# Tuning a nanobody against an aconitase-type swivel domain

Our starting design is a 118-residue nanobody (VHH) aimed at a Thermoplasmatales protein containing an aconitase A/isopropylmalate dehydratase small subunit swivel domain. Every structure and binding effect here comes from computation, not experiment.

Target: MNNINGRVWIFGDDINTDLMYPQICYTLPQEEKPYHAMEANRPGWAGMVRKGDIIIGGRNFGTGSSRPAADNLKNLGIVCVIAESINGLFLRNAVNSGLPALEIHGISGIAREGDTIVIDFVNSIIKNARTEEMINFKPLPAFLMEIIENGGIINILKNKGMLGKPL

Starting binder: QVQLVESGGGLVQPGGSLRLSCVASGFTISQNDMNWFRQAPGKEREFVAGVMGPDGIPYYADSVKGRFTVSRDDAKNTVYLQMNSLKPEDTGVYYCKRFDPVTGLRLWGQGTQVTVSS

Predicted complex (target, then binder):
Amino acid sequence: MNNINGRVWIFGDDINTDLMYPQICYTLPQEEKPYHAMEANRPGWAGMVRKGDIIIGGRNFGTGSSRPAADNLKNLGIVCVIAESINGLFLRNAVNSGLPALEIHGISGIAREGDTIVIDFVNSIIKNARTEEMINFKPLPAFLMEIIENGGIINILKNKGMLGKPL
Amino acid sequence: QVQLVESGGGLVQPGGSLRLSCVASGFTISQNDMNWFRQAPGKEREFVAGVMGPDGIPYYADSVKGRFTVSRDDAKNTVYLQMNSLKPEDTGVYYCKRFDPVTGLRLWGQGTQVTVSS
């Protein structure tokens, strides 16, 4: 997987799926849903996001209901979520949607909001382009990387001719 | 007690050399990211060089590449910073920092003063 290079948005602890996929999204056309992401936490944020932006969160990122939060962030243009800790269901849903999600203890000290970070998945290193500081993270397993590289689990199943088969 | 103790700073002329040491106690440096930072008066603390992960991969800020060498001696639980071709811009307090990728905890040493002037 190629490096991700992106502008950082800093969020705090307990960013849940209700924040990422607000209730109003259930009543909206698909193309409108992403522009409501995080409105209750940070009004107007979705309008400031550009394709290639990265979220850094705190502890307990992605808790709450099983809403399609990862898809909503990906459709807004977010290319990676990094957090101090990530709820397991959200992590799985993000990878299945083709959105990299990295749980990195101590990530909160690496960047200020608006900094550019470079994520090297081959060497499992994050670098802040401004400060030049690097930190190491636990490598993603190869099978998760394959899912992400293909844009999610559905694309993997299409490529293998497996759609519609029961598990 | 977990701590980092830097030494080896001093006064040196431009073009000179210094070798800094950072002795770690209470943890094993080979399982951590070990970094050197520096802080000049009135400026923010800035990254200088680091030794990353079990393989001991070195990396450097652009301002010191080719002049500084970071290394790690696992038997002595010590990180070194060899500083060659020193410039006045290298003046500052040099800090050793540990980053534990398992816990996310950071630990700083007390610092050692490096002064480069004629």

Residues are numbered sequentially along each chain, not by an antibody scheme.

The nanobody sits along the target strand running from E132 to N136. Its framework covers one end: F37 and F47 lie against target E133, F47 and D62 meet target E132, and E44 forms a salt bridge with nearby target R112. D33 in CDR1, with M52 and Y59 in CDR2, covers the other end. From CDR3, K97 pairs with target E133, while F99 and R106 reach target G106.

## 1. Position 31

The first replacement is Q to N at position 31 in CDR1, where the glutamine has no lasting contact with the target. Should we expect the binder to improve?

Result: No, expect a decline.

This variant cannot be placed reliably on the target. Asparagine is just one carbon shorter, and the contacts don't explain the loss. We keep the starting design.

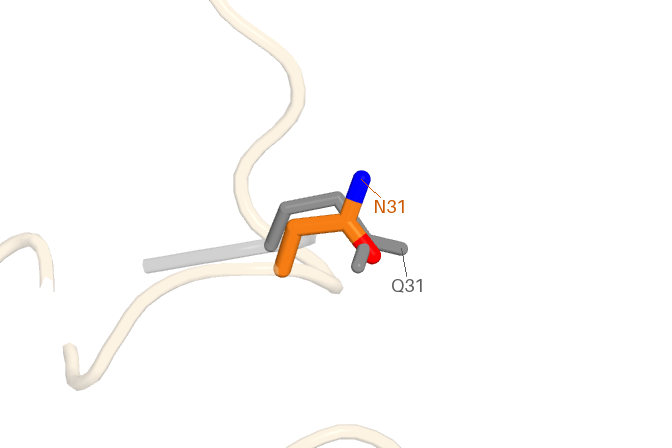
Q to N at binder position 31, with no target residue near enough to draw; close-ups show old side chains in gray, new ones in orange and target residues in blue. The close-ups each come from a single predicted structure, whose polar contacts are dashed; the description keeps to bonds found in a majority of the models.

## 2. Positions 55, 59 and 99

This variant combines D to R at position 55, Y to H at position 59 and F to Y at position 99. D55 has no stable target contact, Y59 lies against target M134 and hydrogen-bonds to its backbone, and F99 rests on target G106 and I135. Is there any binding benefit?

Result: Yes, a predicted benefit.

R55 grazes target N123. H59 stays against M134 without the hydrogen bond, and binder M52 loses touch with target I125. Y99 remains on I135 and adds a hydrogen bond to the backbone of target H105. That bond could help, but this variant cannot separate the three replacements. All are carried forward.

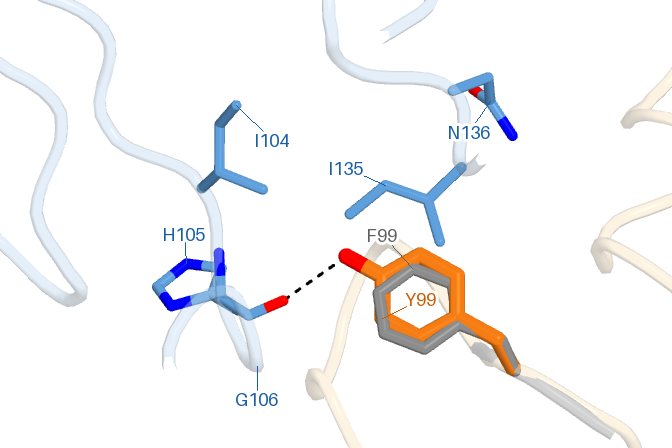
F to Y at binder position 99, with target residues I104, H105, G106, I135 and N136.

## 3. Position 59

Next is H to F at position 59, where the histidine leans on target M134. How would you characterise the outcome?

Result: Impaired binding is predicted.

F59 touches both I125 and M134 on the target. Binder M52 regains I125 but loses N136, and binder R106 gains a salt bridge with target E133. The added contacts don't explain the decline, though a smaller, more polar ring may suit this spot better. H59 stays.

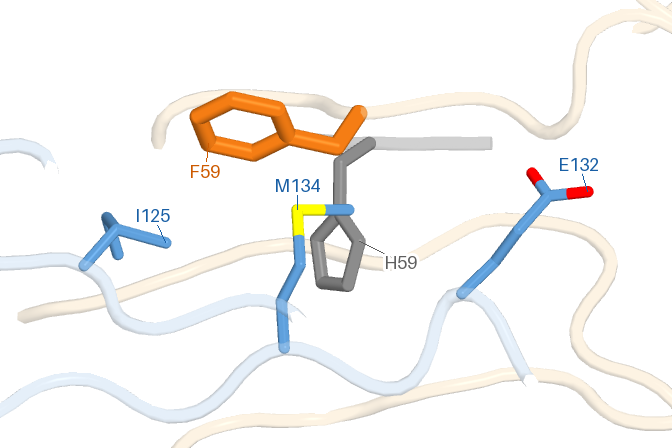
H to F at binder position 59, with target residues I125, E132 and M134.

## 4. Positions 53 and 54

In CDR2 we try G to A at position 53 and P to K at position 54. G53 only brushes target N136, and P54 has no lasting target contact. Is this variant predicted to strengthen or weaken binding?

Result: Predicted to strengthen it.

The contacts hardly change: A53 brushes N136, and K54 finds no partner. Glycine and proline both strongly influence backbone shape, so the gain may come from how the loop sits. Neither replacement can be credited alone, and both join the best design so far.

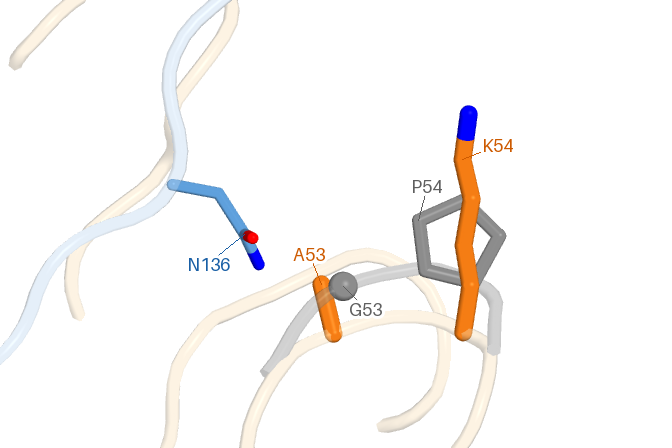
G to A at binder position 53 and P to K at position 54, with target N136.

## 5. Position 52

The replacement here is M to L at position 52. The methionine nestles against target I125, M134, I135 and N136. What outcome would you anticipate?

Result: A predicted improvement.

L52 touches the same residues, while binder D33 and P101 lose some close contact with target N136. Leucine is branched and less flexible than methionine, so it may fill this largely hydrophobic patch with less cost in lost motion. It is carried forward.

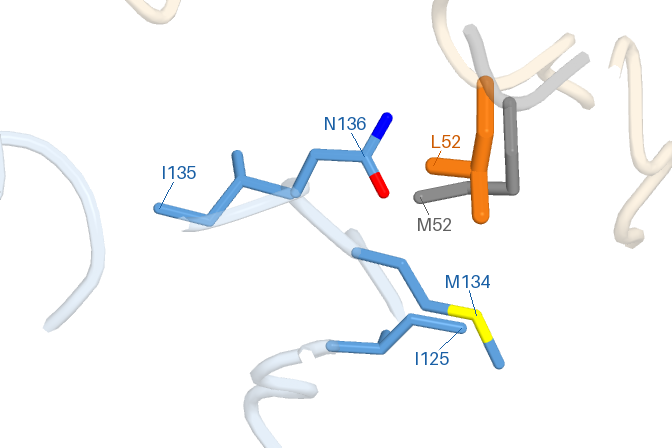
M to L at binder position 52, with target residues I125, M134, I135 and N136.

## 6. Positions 32, 58 and 105

This variant has N to Y at position 32, P to L at position 58 and L to E at position 105. None of the old residues holds a contact with the target. Is the set positive, negative or null for affinity?

Result: Null, most likely, going by the prediction.

The new side chains don't engage the target either, which probably explains the small effect. Binder D33 settles against target N136, and binder L52 slips off target I135. None of the three is kept.

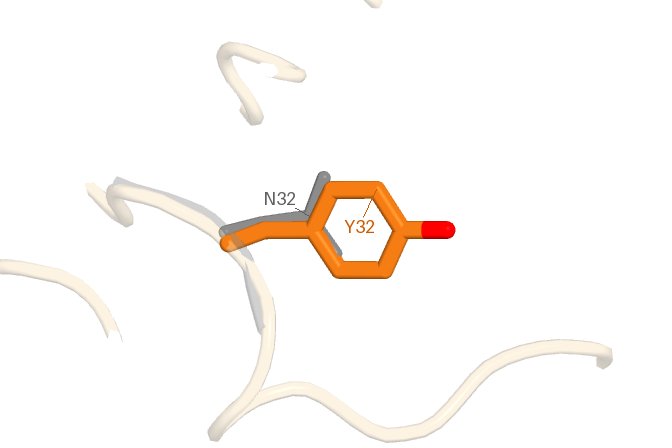
N to Y at binder position 32, with no target residue close enough to show.

## 7. Position 31

We return to Q to N at position 31, now in the best design so far. Q31 still has no persistent target contact. Should we expect an improvement?

Result: No, expect no meaningful change.

N31 also stays clear of the target. The same replacement hurt the starting design, so perhaps the improved interface tolerates it better. Neither test favors asparagine, and Q31 stays.

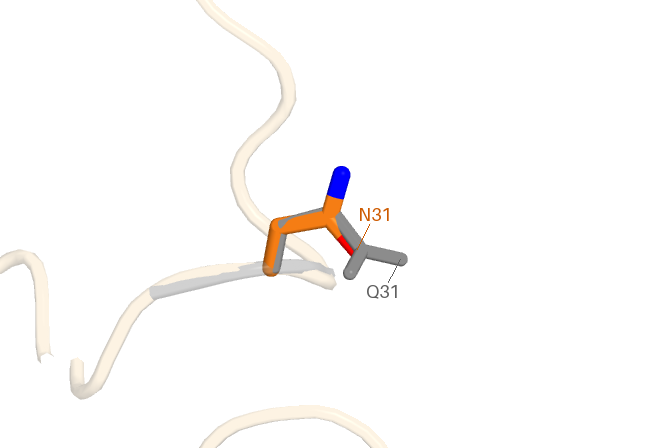
Q to N at binder position 31, with no target residue in drawing range.

## 8. Position 58

Now P to L at position 58 is tested alone. The proline has no regular partner on the target. Does binding benefit?

Result: No benefit and no harm are predicted.

L58 makes no lasting contact either, suggesting that a hydrophobic side chain has nothing to grip here. P58 stays.

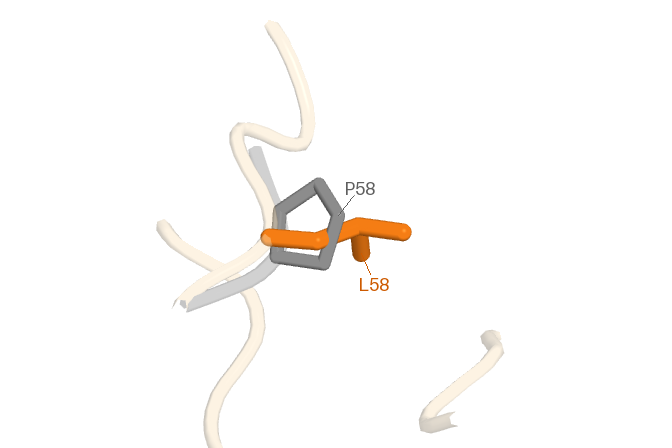
P to L at binder position 58, with no target residue near enough to draw.

## 9. Positions 35, 55 and 102

Here we combine N to L at position 35, R to K at position 55 and V to I at position 102. N35 grazes target E133, and V102 grazes target H105. In the best design so far, R55 hydrogen-bonds to target N136 and to the backbone of target N123. How would you describe the outcome?

Result: Binding is predicted to suffer.

K55 loses both hydrogen bonds, L35 presses against E133, and I102 still only grazes H105. Binder D33 gains contact with target I135 and N136, and binder P101 with N136. Lysine may be unable to bridge two partners as arginine's guanidinium group does, and leucine is a poor neighbor for a charged glutamate. Either could be responsible, and we keep none of the three.

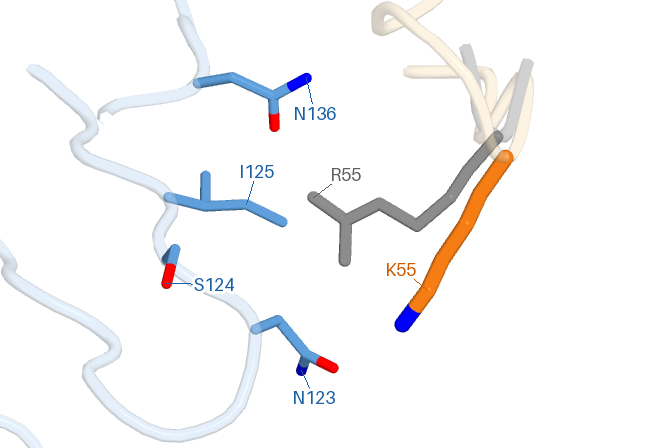
R to K at binder position 55, with target residues N123, S124, I125 and N136.

## 10. Positions 52, 53 and 59

This variant makes L to T at position 52, A to G at position 53 and H to Y at position 59. L52 covers target I125 and M134 through N136, A53 now has a backbone hydrogen bond to N136, and H59 rests on M134. Is binding predicted to strengthen or weaken?

Result: Predicted to weaken, by a lot.

No dependable bound arrangement emerges. G53 and Y59 were both in the starting design, so suspicion falls on threonine, which is smaller and more polar than leucine or methionine. That remains an inference, and the variant is dropped.

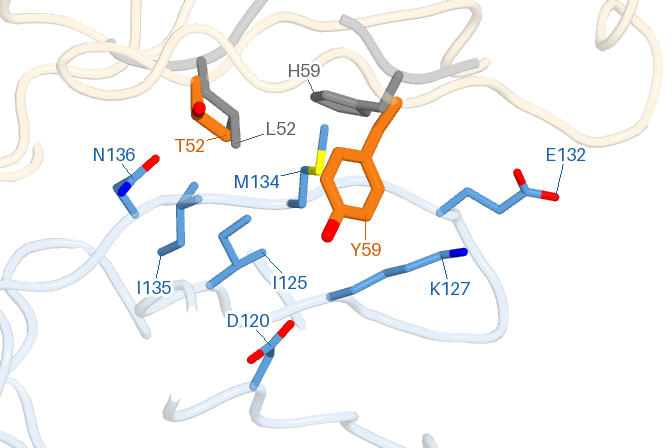
L to T at binder position 52 and H to Y at position 59, with target residues including I125, M134, I135 and N136.

## 11. Position 105

Next comes L to E at position 105 by itself. This CDR3 leucine has no sustained contact with the target. What would you anticipate for binding?

Result: Essentially no predicted change.

The glutamate finds no partner either, so its charge seems to matter little here. L105 stays.

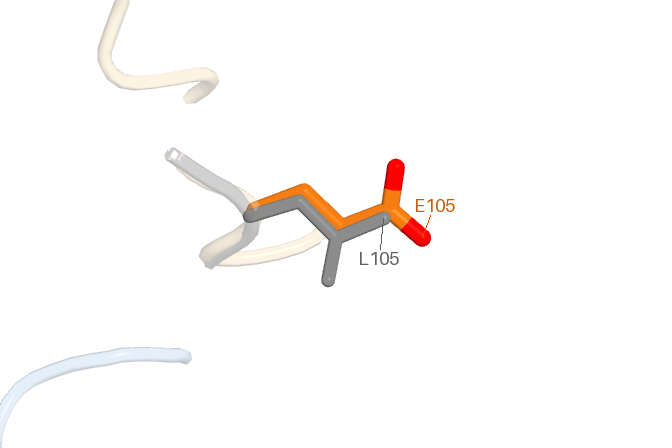
L to E at binder position 105, with no target residue close enough to show.

## 12. Positions 33, 59 and 101

The replacements are D to S at position 33, H to Q at position 59 and P to K at position 101. D33 hydrogen-bonds to both the backbone and side chain of target N136. H59 lies against target M134, and P101 skims target H105 and N136. Would you rate this positive, negative or null for affinity?

Result: Strongly negative, in the prediction.

The binder has no convincing placement on the target. Serine may be too short to reproduce aspartate's bonds, glutamine removes the ring beside M134, and losing proline could loosen CDR3. Their effects cannot be separated, and none is kept.

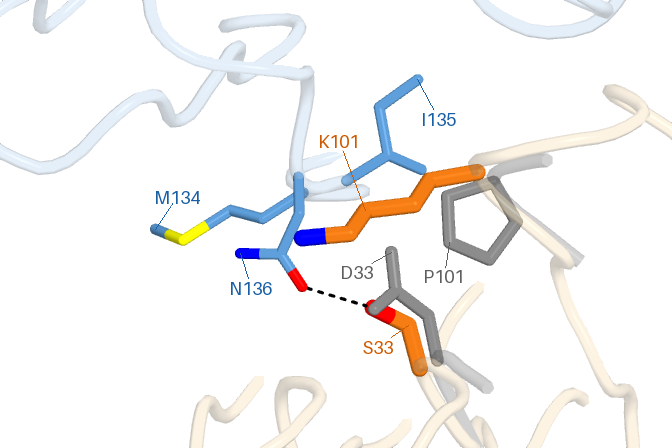
D to S at binder position 33 and P to K at position 101, with target residues M134, I135 and N136.

## 13. Position 99

We try Y to V at position 99. The tyrosine sits against target G106 and I135 and hydrogen-bonds to the backbone of target H105. Should the binder improve?

Result: No, a decline is expected.

V99 makes only glancing contact with H105 and G106. It appears too short to reach I135, and its side chain cannot hydrogen-bond. Y99 stays.

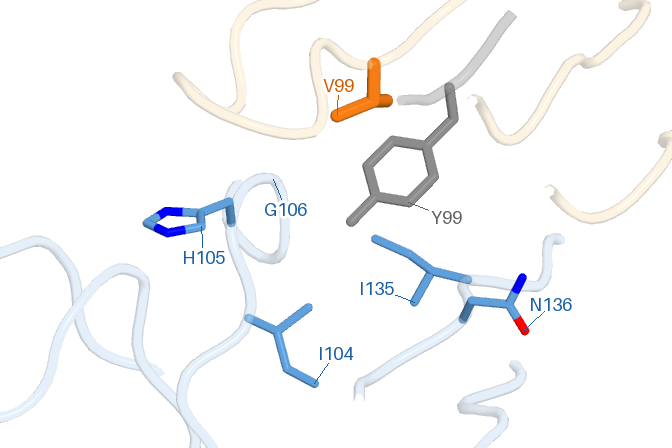
Y to V at binder position 99, with target residues I104, H105, G106, I135 and N136.

## 14. Position 99

This variant makes Y to F at position 99, again starting from the tyrosine that contacts target H105, G106 and I135. Is there any binding benefit?

Result: None. It is a predicted liability.

F99 keeps the contacts with G106 and I135 but loses the bond to H105. Since only the hydroxyl is removed, that bond probably matters, and tyrosine likely contributed to the gain in variant 2. We keep Y99.

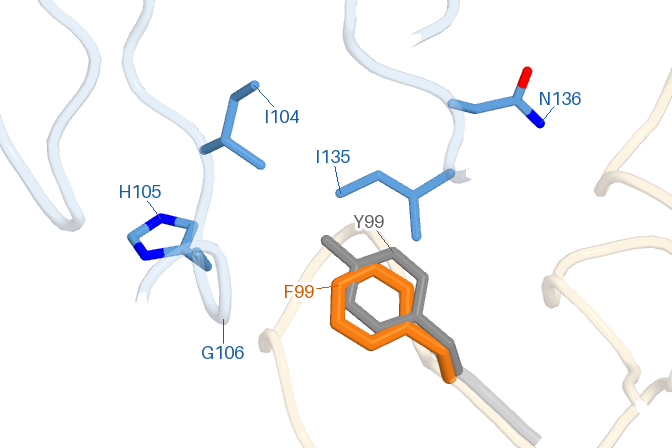
Y to F at binder position 99, with target residues I104, H105, G106, I135 and N136.

## 15. Positions 52, 59 and 104

This variant combines L to T at position 52, H to Y at position 59 and G to K at position 104. L52 lies against target I125 and M134 through N136, H59 touches M134, and binder G104 skims target H105 and G106. How would you characterise the outcome?

Result: Severely impaired binding is predicted.

The variant cannot be placed with any confidence and is dropped. It shares T52 and Y59 with variant 10, which points toward that pair without isolating either. Lysine at position 104 could also crowd the target.

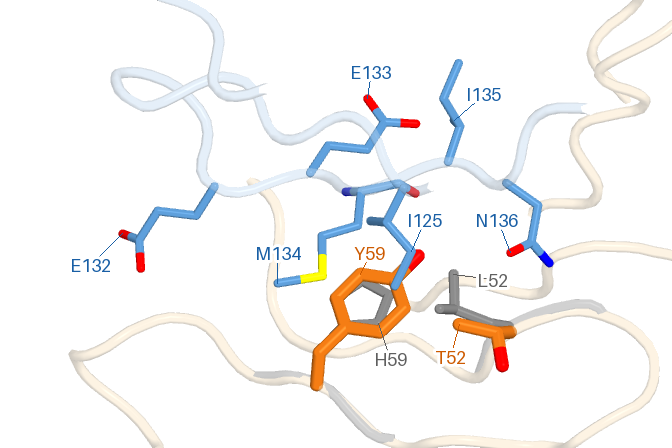
H to Y at binder position 59 and L to T at position 52, laid onto the earlier design's pose, with target I125 and E132 through N136.

## The resulting design

The best design overall is variant 5: QVQLVESGGGLVQPGGSLRLSCVASGFTISQNDMNWFRQAPGKEREFVAGVLAKRGIPHYADSVKGRFTVSRDDAKNTVYLQMNSLKPEDTGVYYCKRYDPVTGLRLWGQGTQVTVSS

It differs from the start at L52, A53, K54, R55, H59 and Y99. It is predicted to bind far better, with a confidently modelled interface.

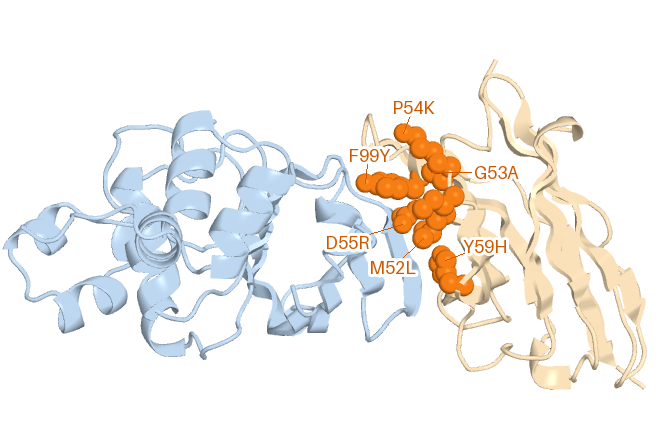
The final complex, with the target in pale blue, the binder in pale orange and side chains that differ from the start as orange spheres.

## What this target wants from a binder

The predictions favor hydrophobic cover over target I125, M134 and I135, bordered by hydrogen bonds. Leucine is the preferred side chain at binder position 52, and histidine beats phenylalanine at position 59. Position 99 favors tyrosine, whose ring covers target G106 and I135 while its hydroxyl reaches the H105 backbone.

Target N136 is the polar hub, bonding with binder D33, the A53 backbone and R55, which also reaches target N123. These look worth preserving, though none was changed alone. Also present, but untested, are the salt bridges from binder E44 to target R112 and from K97 to E133, along with the contacts of binder F47, D62 and R106.

The predictions discourage valine or phenylalanine at position 99, threonine at 52 paired with tyrosine at 59, and the combinations that removed D33 or R55. They show no gain from the replacements tried at positions 31, 32, 58 and 105, which make no lasting contact with the target.